# Side-chain swaps in a minibinder for a DUF596 protein

The target is a DUF596 domain-containing protein from Pseudomonadota.

Target sequence: MGINDAFFRYLLEERLRLESNGLPTYQEGLGMNFIIRCNGNANEVMRLARDVLLKVNYQYDLYTKSKWDDVEAWKKIFPIQFINGFKKVKSRFDISGFFCRKREDDWTFDNWIFLMDPIDRSWFWWGATILDEDHFLFATKVLDDPFLSGTLRWLFIGCGAIEVVEEGDF

Starting binder: MDELDELLKAIFEEALENAKEDIERYRASGGKDEELVERVRRIYATYGEEAERTGFFKLVKKLGRLYREFIREVKSN

Here is the predicted structure of the unmutated complex.
Amino acid sequence: MGINDAFFRYLLEERLRLESNGLPTYQEGLGMNFIIRCNGNANEVMRLARDVLLKVNYQYDLYTKSKWDDVEAWKKIFPIQFINGFKKVKSRFDISGFFCRKREDDWTFDNWIFLMDPIDRSWFWWGATILDEDHFLFATKVLDDPFLSGTLRWLFIGCGAIEVVEEGDF
Amino acid sequence: MDELDELLKAIFEEALENAKEDIERYRASGGKDEELVERVRRIYATYGEEAERTGFFKLVKKLGRLYREFIREVKSN
């Protein structure tokens, strides 16, 4: 297994934070902060994202490549809302950026699972805070600098978020 | 269109080979050339992101694993 010791520690810390009893004490962020933009449903997006990621976290205990690659088994575990979020046609076409924005529609649930493989995982849930009905702040702990944020973005977009923006770019 | 996909794939495969070359040069320097570490980091940040955005997910994994193994090597020196 090519997973280092920090991965197992961060995995356990993520699990404990996702399992917390609704009064989380957020420690200082050790990676990056994001603003998750929603459309009146910030609390539901957060709730769904926590549920999905906790299920992913538990499945690392049972990891084999064949089980991880079994997409149909994953579809039985996850909320249908998350699965359906990968088939949406909400990619906006800006007339000036039409061809550049088309590629964002290429994410599928299968590809999300493919990249969430333990050996490729590089970010972990640290905490989140509702800002208003349209936004919440998300803090992540990271293994890589830089890290690729696609699986992070599509966790929230699959759960119904409109976009995911680095806090410094908001 | 198959031609655009082939071009993008070639660009990302070249980025992967360039990173491997810089890693080999880093090793040949006895682990002393920190500019090569930064070059490999920039290749990963730039082309990994573009590969992810354009749907070349196998190449995303290859670049990410190469980078992660390299940084572990750098830190152990």
């Amino acid at each position: 297994m090519g997973i280092n010791d920090a991965f197992f520690r961060y995995l356990l810390e993520e699990r404990l934070r996702l399992e917390s009893n609704g009064l989380p004490t957020y420690q200082e962020g050790l990676g990056m902060n994001f603003i998750i933009r929603c459309n009146g449903n910030a609390n539901e997006v957060m709730r769904l994202a926590r549920d999905v990621l906790l299920k992913v976290n538990y499945q690392y205990d049972l990891y084999t490549k064949s089980k991880w690659d079994d997409v149909e088994a994953w579809k039985k575990i996850f909320p249908i809302q998350f699965i359906n979020g990968f088939k949406k046609v909400k990619s906006r076409f800006d007339i000036s950026g039409f061809f550049c924005r088309k590629r964002e529609d290429d994410w599928t649930f299968d590809n999300w699972i493919f990249l969430m493989d333990p050996i490729d995982r590089s970010w972990f849930w640290w905490g989140a805070t509702i800002l208003d009905e349209d936004h919440f702040l998300f803090a992540t702990k990271v293994l890589d600098d830089p890290f690729l944020s696609g699986t992070l973005r599509w966790l929230f977009i699959g759960c119904g978020a409109i976009e995911v923006v680095e806090e410094g770019d908001f | 269109m198959d031609e655009l996909d082939e071009l993008l794939k070639a660009i990302f495969e070249e980025a992967l080979e360039n990173a491997k070359e810089d890693i080999e040069r880093y090793r040949a320097s006895g682990g002393k050339d920190e500019e090569l570490v930064e070059r490999v980091r920039r290749i990963y940040a730039t082309y990994g992101e573009e590969a992810e955005r354009t749907g070349f997910f196998k190449l995303v994994k290859k670049l990410g694993r190469l980078y992660r193994e390299f940084i572990r090597e750098v830190k152990s020196n």

All structures here, and the effect of every swap, come from computer prediction rather than measurement.

## Step 1: Tyr44→Trp and Phe57→Ile

Q: What happens when the binder takes Tyr44→Trp in helix 2 and Phe57→Ile in helix 3?

A: The pair is predicted to boost binding and becomes the running best. Like the tyrosine, Trp44 rests against the target's Pro146 and Leu148, but it adds a hydrogen bond to the Pro146 backbone. The smaller Ile57 keeps the target's Asn111 and Leu115 while releasing Trp107 and Phe114. A broad ring that also donates a hydrogen bond plausibly suits the proline's loop, though either swap could supply the gain.

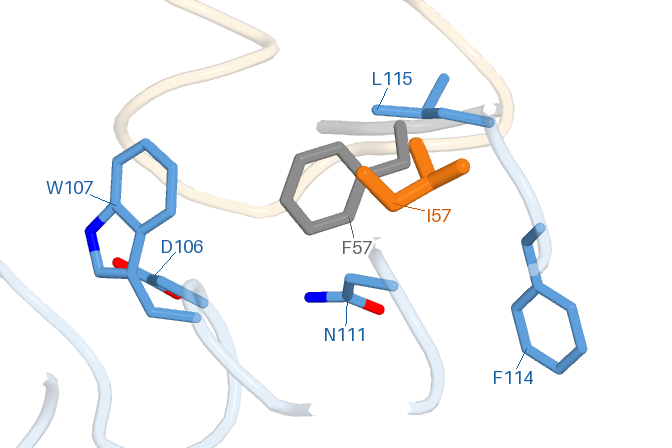
Binder Phe57→Ile, with the old side chain gray, the new one orange, and target residues including Trp107, Asn111, Phe114 and Leu115 blue. Only one of the repeated predictions is pictured each time, with dashes for its possible hydrogen bonds; the text counts only contacts that most of the models share.

## Step 2: Asp5→Ser and Gly55→Ser

Q: How does the binder respond to Asp5→Ser in helix 1 and Gly55→Ser in the loop before helix 3?

A: Expected affinity falls, so neither is kept. Position 5 makes no lasting target contact either way. Gly55 only grazes the target's Asn111, whereas the Ser55 backbone hydrogen-bonds to its Lys90. Elsewhere, binder Tyr67 stops leaning on target Asp145. The loop may need glycine's flexibility, but the contacts offer no clear explanation.

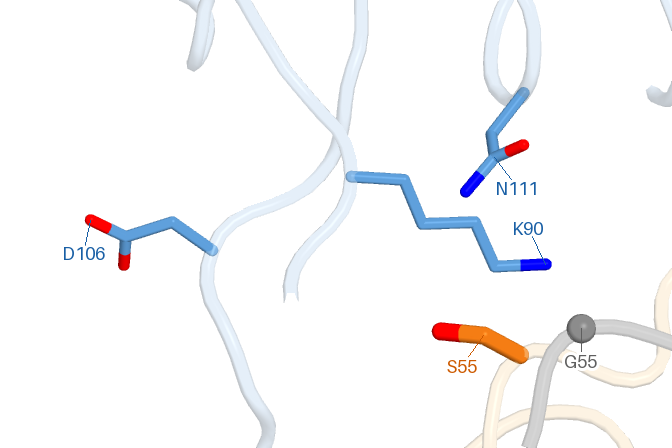
Binder Gly55→Ser with target Lys90, Asp106 and Asn111.

## Step 3: Ala45→Gly

Q: What does Ala45→Gly, which removes a methyl group from helix 2, do on its own?

A: It is expected to enhance affinity and joins the running best. Ala45 presses against the target's Pro146, while glycine merely brushes Pro146 and Leu148. Less contact does not itself explain a gain, and glycine usually destabilizes helices. Perhaps the vacated space lets the target's loop settle better beside binder Trp44.

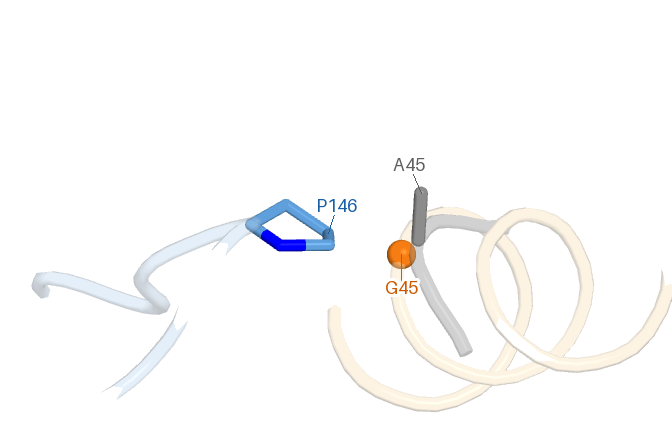
Binder Ala45→Gly with target Pro146.

## Step 4: Trp44→His and Val60→Phe

Q: What comes of pairing Trp44→His with Val60→Phe in helix 3?

A: The pair is predicted to diminish binding sharply and is discarded. No reliable docking emerges, so the new contacts are unknown. Histidine offers less nonpolar surface for the target's Pro146 and Leu148, and phenylalanine may be too bulky where valine meets its Leu115. Either could be responsible.

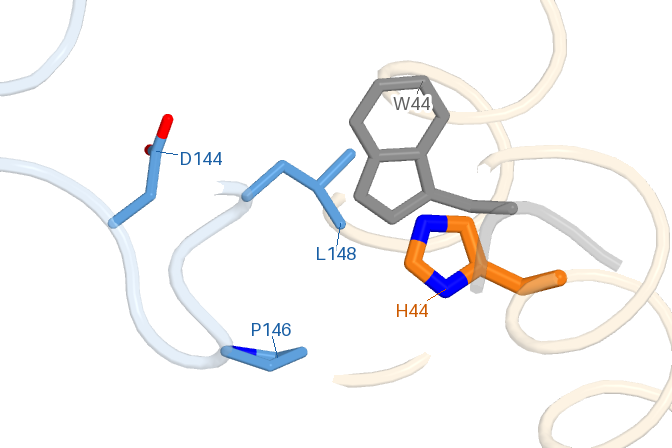
Binder Trp44→His with target Asp144, Pro146 and Leu148.

## Step 5: Leu4→Ile and Trp44→Leu

Q: How do Leu4→Ile in helix 1 and Trp44→Leu affect the binder?

A: They are expected to reduce affinity greatly, and the running best stands. Ile4 loses leucine's contact with the target's Ile95. Leu44 gives up both the hydrogen bond to target Pro146 and the packing against Pro146 and Leu148. This suggests that position 44 needs more than a greasy side chain, although the other swap may contribute.

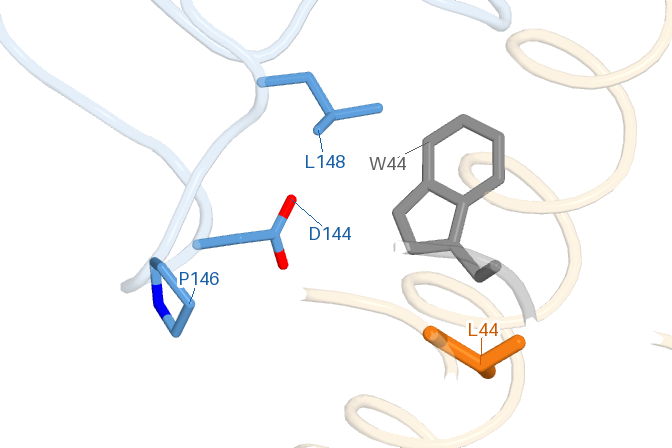
Binder Trp44→Leu with target Asp144, Pro146 and Leu148.

## Step 6: Leu4→Phe and Lys61→Arg

Q: What follows from Leu4→Phe together with Lys61→Arg in helix 3?

A: Predicted binding improves, and both swaps enter the running best. Arg61 retains lysine's salt bridge to the target's Asp120 and its hydrogen bond to the Phe114 backbone. It also reaches target Leu115, despite lying near the like-charged Lys65. Phe4 lets go of target Ile95.

The binder also repositions: its Asp5 forms a salt bridge with target Arg103, and its Glu52 backbone hydrogen-bonds to target Trp107. Arginine's long stem and broad charged tip seem suited to this partly nonpolar, partly acidic patch, but neither swap can be credited alone.

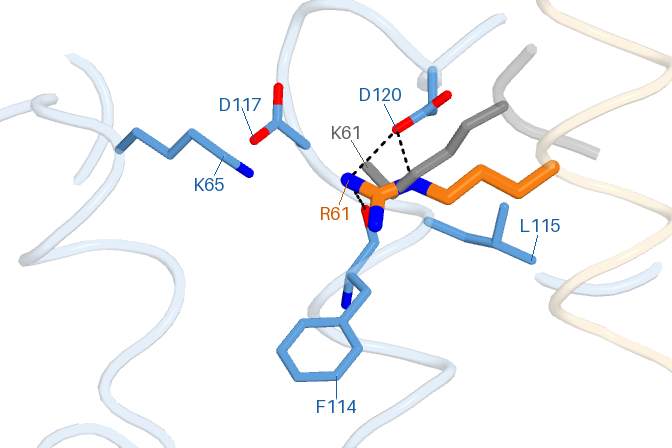
Binder Lys61→Arg with target Lys65, Phe114, Leu115 and Asp120.

## Step 7: Arg41→Gln and Arg72→His

Q: What is the effect of Arg41→Gln in helix 2 and Arg72→His in helix 3?

A: A large drop in affinity is predicted, so both arginines stay. Arg41 lies against the target's Pro146, while glutamine only skims Asp145 and Pro146. Neither residue at 72 holds the target. The binder moves, and its Asp5, Gly55 and Phe56 lose contacts with target Arg103. Shortening residue 41 may matter, as may removing positive charge near an acidic loop.

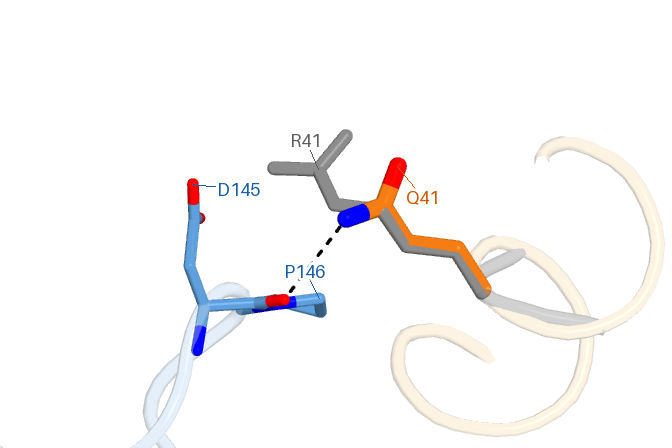
Binder Arg41→Gln with target Asp145 and Pro146.

## Step 8: Gly55→Pro and Ile57→Leu

Q: How does the design fare with Gly55→Pro and Ile57→Leu?

A: Modelled binding weakens severely, with no trustworthy placement, and the pair is dropped. In the running best, the Gly55 backbone hydrogen-bonds to the target's Arg103. Ile57 forms a backbone-to-backbone hydrogen bond with target Asp105 and nestles among Asp105, Asp106, Trp107, Asn111 and Leu115. Proline's rigidity or leucine's different branching could upset this close fit.

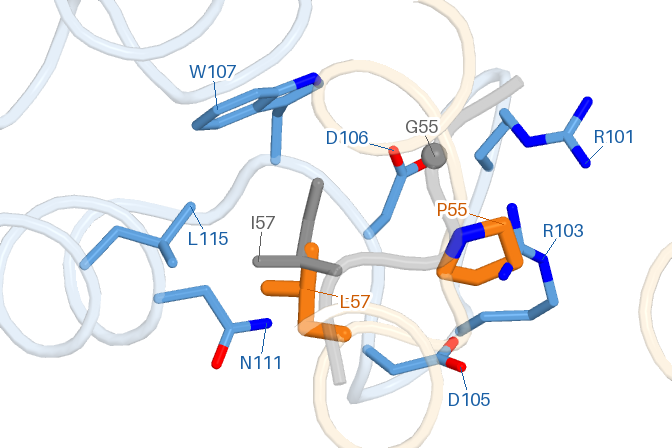
Binder Gly55→Pro and Ile57→Leu with target Arg103, Asp105, Trp107 and Leu115.

## Step 9: Asp5→Ser and Lys58→Glu

Q: What happens with Asp5→Ser alongside Lys58→Glu in helix 3?

A: These swaps are predicted to diminish binding and are not kept. Ser5 cannot preserve the salt bridge to the target's Arg103, and Glu58 loses lysine's faint touch on its Asp105, perhaps through charge repulsion. Binder Arg53 pairs with that aspartate in the altered arrangement, but the backbone hydrogen bonds from binder Glu52 and Thr54 disappear.

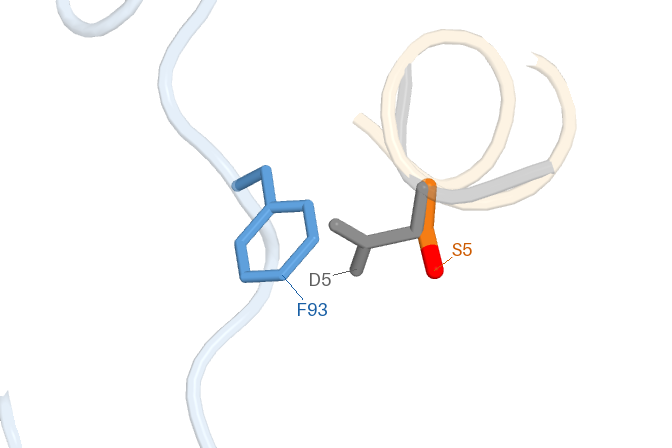
Binder Asp5→Ser with target Phe93.

## Step 10: Ile57→Phe

Q: What does Ile57→Phe, a return to the starting residue, do by itself?

A: It is expected to reduce affinity, so isoleucine remains. The ring touches the target's Asn111, Phe114 and Leu115, but loses Asp105, Asp106 and Trp107, including the backbone hydrogen bond to Asp105. The binder slides, breaking its Asp5 salt bridge to target Arg103. This lone swap shows a preference for isoleucine in the present design, probably because its compact shape lets the backbones approach.

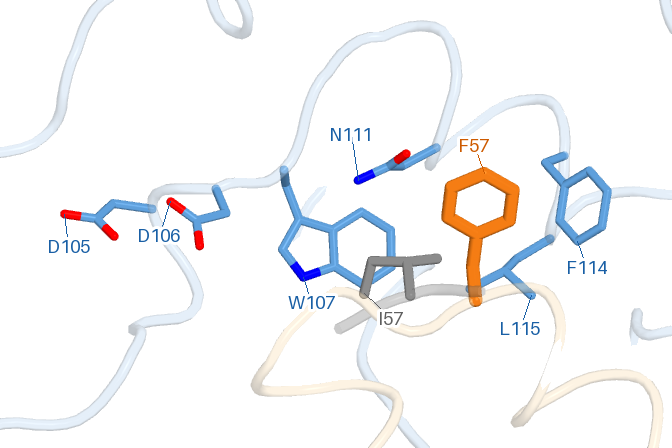
Binder Ile57→Phe with target Asp105, Trp107, Asn111, Phe114 and Leu115.

## Step 11: Glu52→Tyr and Ile57→Asn

Q: What results from Glu52→Tyr in helix 2 combined with Ile57→Asn?

A: Predicted affinity drops steeply and no dependable complex forms, leaving the running best unchanged. Glu52 had contacted the target's Trp107 and Leu148, with hydrogen bonds to Trp107 and the Gly150 backbone. Tyrosine may not fit that space, and polar asparagine probably replaces isoleucine poorly beside the target's Trp107 and Leu115.

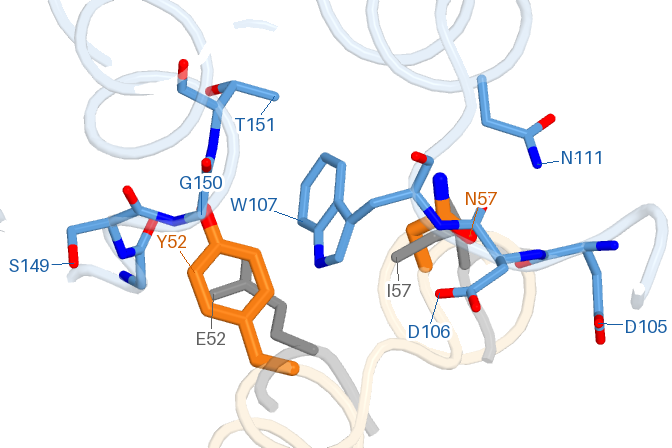
Binder Glu52→Tyr and Ile57→Asn with target Asp105, Trp107, Leu148 and Gly150.

## Step 12: Met1→Tyr and Arg61→Val

Q: What do Met1→Tyr at the binder's amino terminus and Arg61→Val bring about?

A: They are expected to reduce affinity substantially and are set aside. Tyr1 lightly touches the target's Arg92 and Arg101, where methionine had no firm contact. Val61 still meets target Phe114 and Asp120, but the salt bridge, backbone hydrogen bond and Leu115 contact vanish as the binder shifts. Those losses probably outweigh any relief from repulsion by target Lys65.

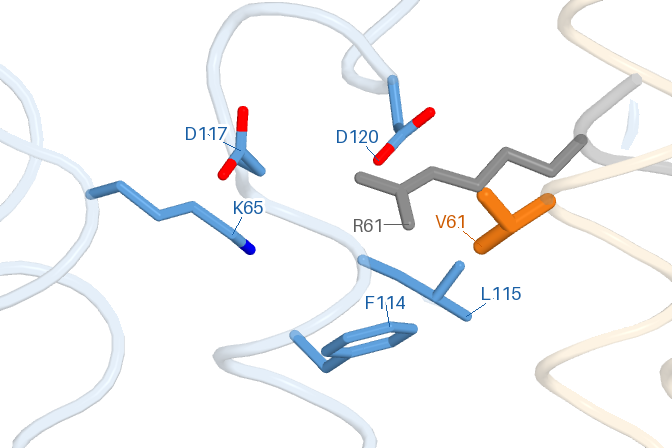
Binder Arg61→Val with target Lys65, Phe114, Leu115 and Asp120.

## Step 13: Arg41→Lys and Thr54→Tyr

Q: How does helix 2 respond to Arg41→Lys and Thr54→Tyr?

A: The pair is predicted to diminish binding markedly and goes no further. Lys41 preserves both the charge and the contact with the target's Pro146. Tyr54 leans on target Arg103, but its backbone now hydrogen-bonds to Lys90 instead. The displaced binder's Asp5 trades target Arg103 for Arg92. The bulky ring may drive this rearrangement, though a need for arginine at 41 cannot be excluded.

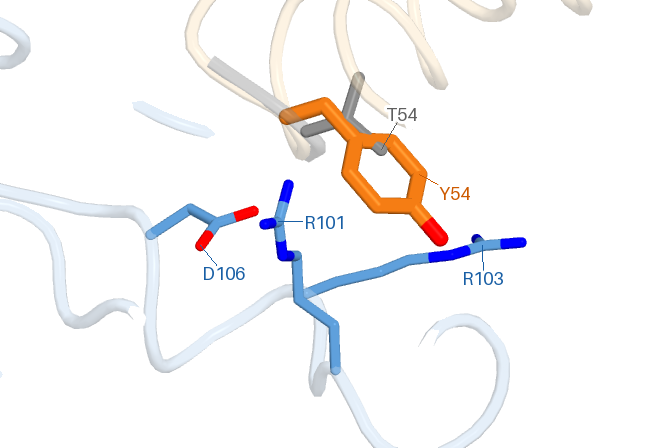
Binder Thr54→Tyr with target Arg101, Arg103 and Asp106.

## Step 14: Asp5→Gln and Arg72→Tyr

Q: Where do Asp5→Gln and Arg72→Tyr take the design?

A: Expected affinity is far lower, so the running best holds. Neutral Gln5 loses the target's Arg103, and Tyr72 gains only a glancing contact with the target's Met1. The binder reorients, shedding backbone hydrogen bonds from its Glu52, Thr54 and Gly55. The Asp5 salt bridge may help hold that stretch in place, although losing the charge at 72 could also matter.

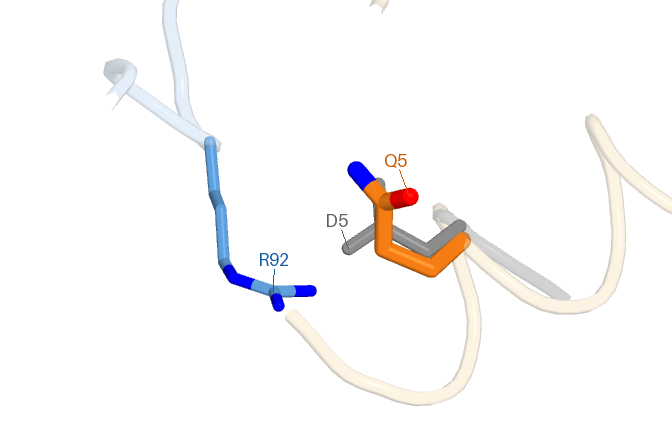
Binder Asp5→Gln with target Arg92.

## Step 15: Ile57→Met and Arg61→Pro

Q: What happens to helix 3 with Ile57→Met and Arg61→Pro?

A: A major loss of binding is predicted, and neither swap is retained. Met57 reaches the target's Trp107, Asn111, Phe114 and Leu115 but loses the backbone link to Asp105. Pro61 keeps only a contact with target Phe114. Proline cannot form the salt bridge to target Asp120 and tends to kink helices, which may help explain why the binder changes position.

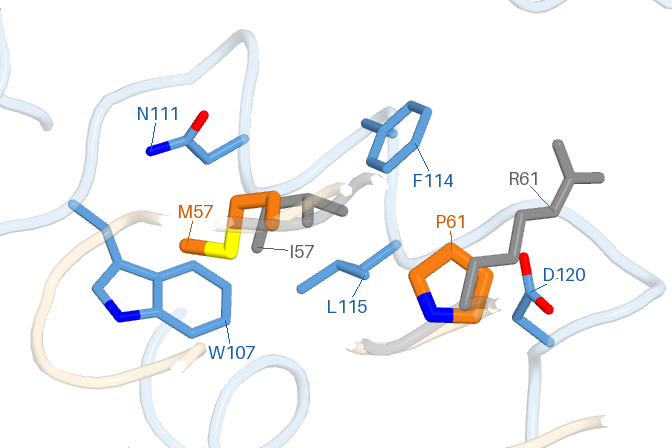
Binder Ile57→Met and Arg61→Pro with target Trp107, Phe114, Leu115 and Asp120.

## Step 16: Arg41→Met and Ile57→Glu

Q: What is the result of Arg41→Met with Ile57→Glu?

A: The pair is expected to reduce affinity drastically and is discarded, with no credible binding arrangement to inspect. Glutamate would put negative charge beside the target's Asp105 and Asp106, in a spot that nonpolar isoleucine had filled. That is a plausible cause, but methionine also removes the arginine beside target Pro146.

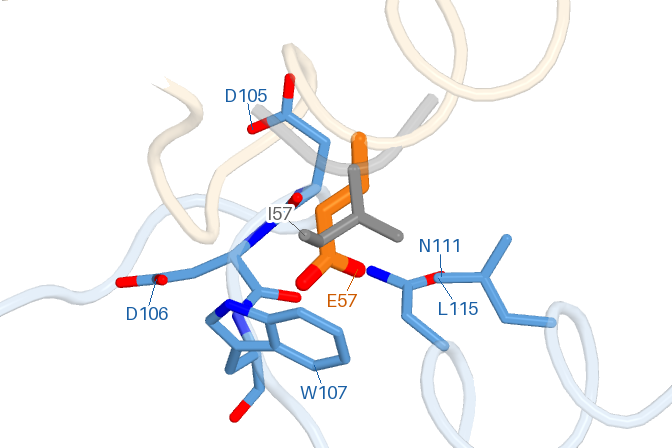
Binder Ile57→Glu with target Asp105, Asp106, Trp107 and Leu115.

## Step 17: Phe56→Arg and Arg61→Val

Q: How do Phe56→Arg in the loop and Arg61→Val play out together?

A: Computed binding is much weaker, and the running best is retained. Phe56 had lain against the target's Arg103, whereas Arg56 sits near the like-charged Arg101. Val61 again lacks the salt bridge to target Asp120, and the binder shifts, breaking the one between its Asp5 and target Arg103. Both swaps plausibly hurt the charge match.

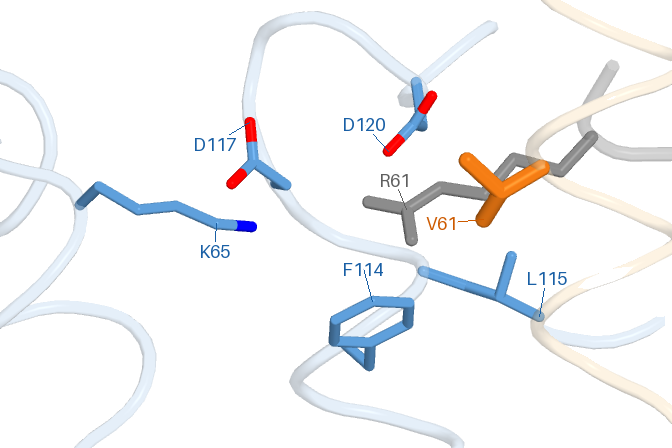
Binder Arg61→Val with target Lys65, Phe114, Leu115 and Asp120.

## The final design

The best design overall is the one from step 6, carrying Leu4→Phe, Tyr44→Trp, Ala45→Gly, Phe57→Ile and Lys61→Arg. It is predicted to bind far better than the starting binder, with a confidently modelled interface.

Final binder: MDEFDELLKAIFEEALENAKEDIERYRASGGKDEELVERVRRIWGTYGEEAERTGFIKLVRKLGRLYREFIREVKSN

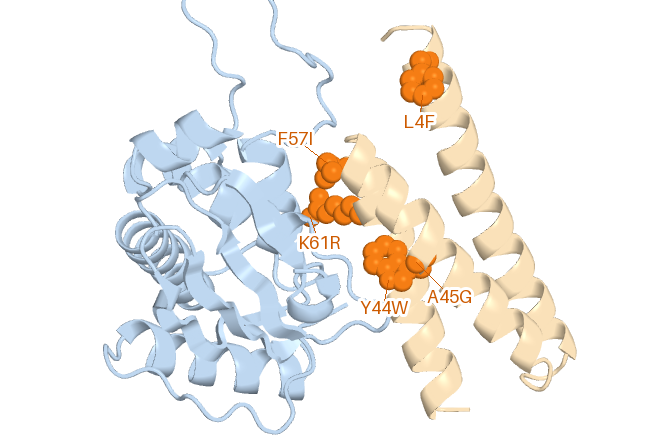
The whole final complex, with the target pale blue, the binder pale orange and the side chains that differ from the start as orange spheres.

## What this target wants from a binder

At the target's Pro146 and Leu148, the predictions favor a large, hydrogen-bonding aromatic at binder position 44, with glycine at 45 and arginine at 41.

Along the target's stretch from Arg103 to Trp107, they favor a close backbone approach by binder Glu52, Thr54, Gly55 and Ile57, with the compact, nonpolar isoleucine also reaching target Leu115. Binder Asp5 and Phe56 supply an acid and a ring for target Arg103.

Near the target's Phe114 and Asp120, they favor a long, positive side chain at binder position 61. Binder Arg65 and Arg68 add salt bridges to target Asp120 and Asp144, and binder Tyr67 hydrogen-bonds to the target's Asp145 backbone, though these three positions were never varied.

The predictions disfavor phenylalanine at binder position 57. Less certainly, because the swaps came in pairs, they argue against polar or acidic residues at 57, smaller ones at 44, short uncharged ones at 61, replacing Arg41 or Asp5, and adding bulk, rigidity or positive charge at positions 54 to 56.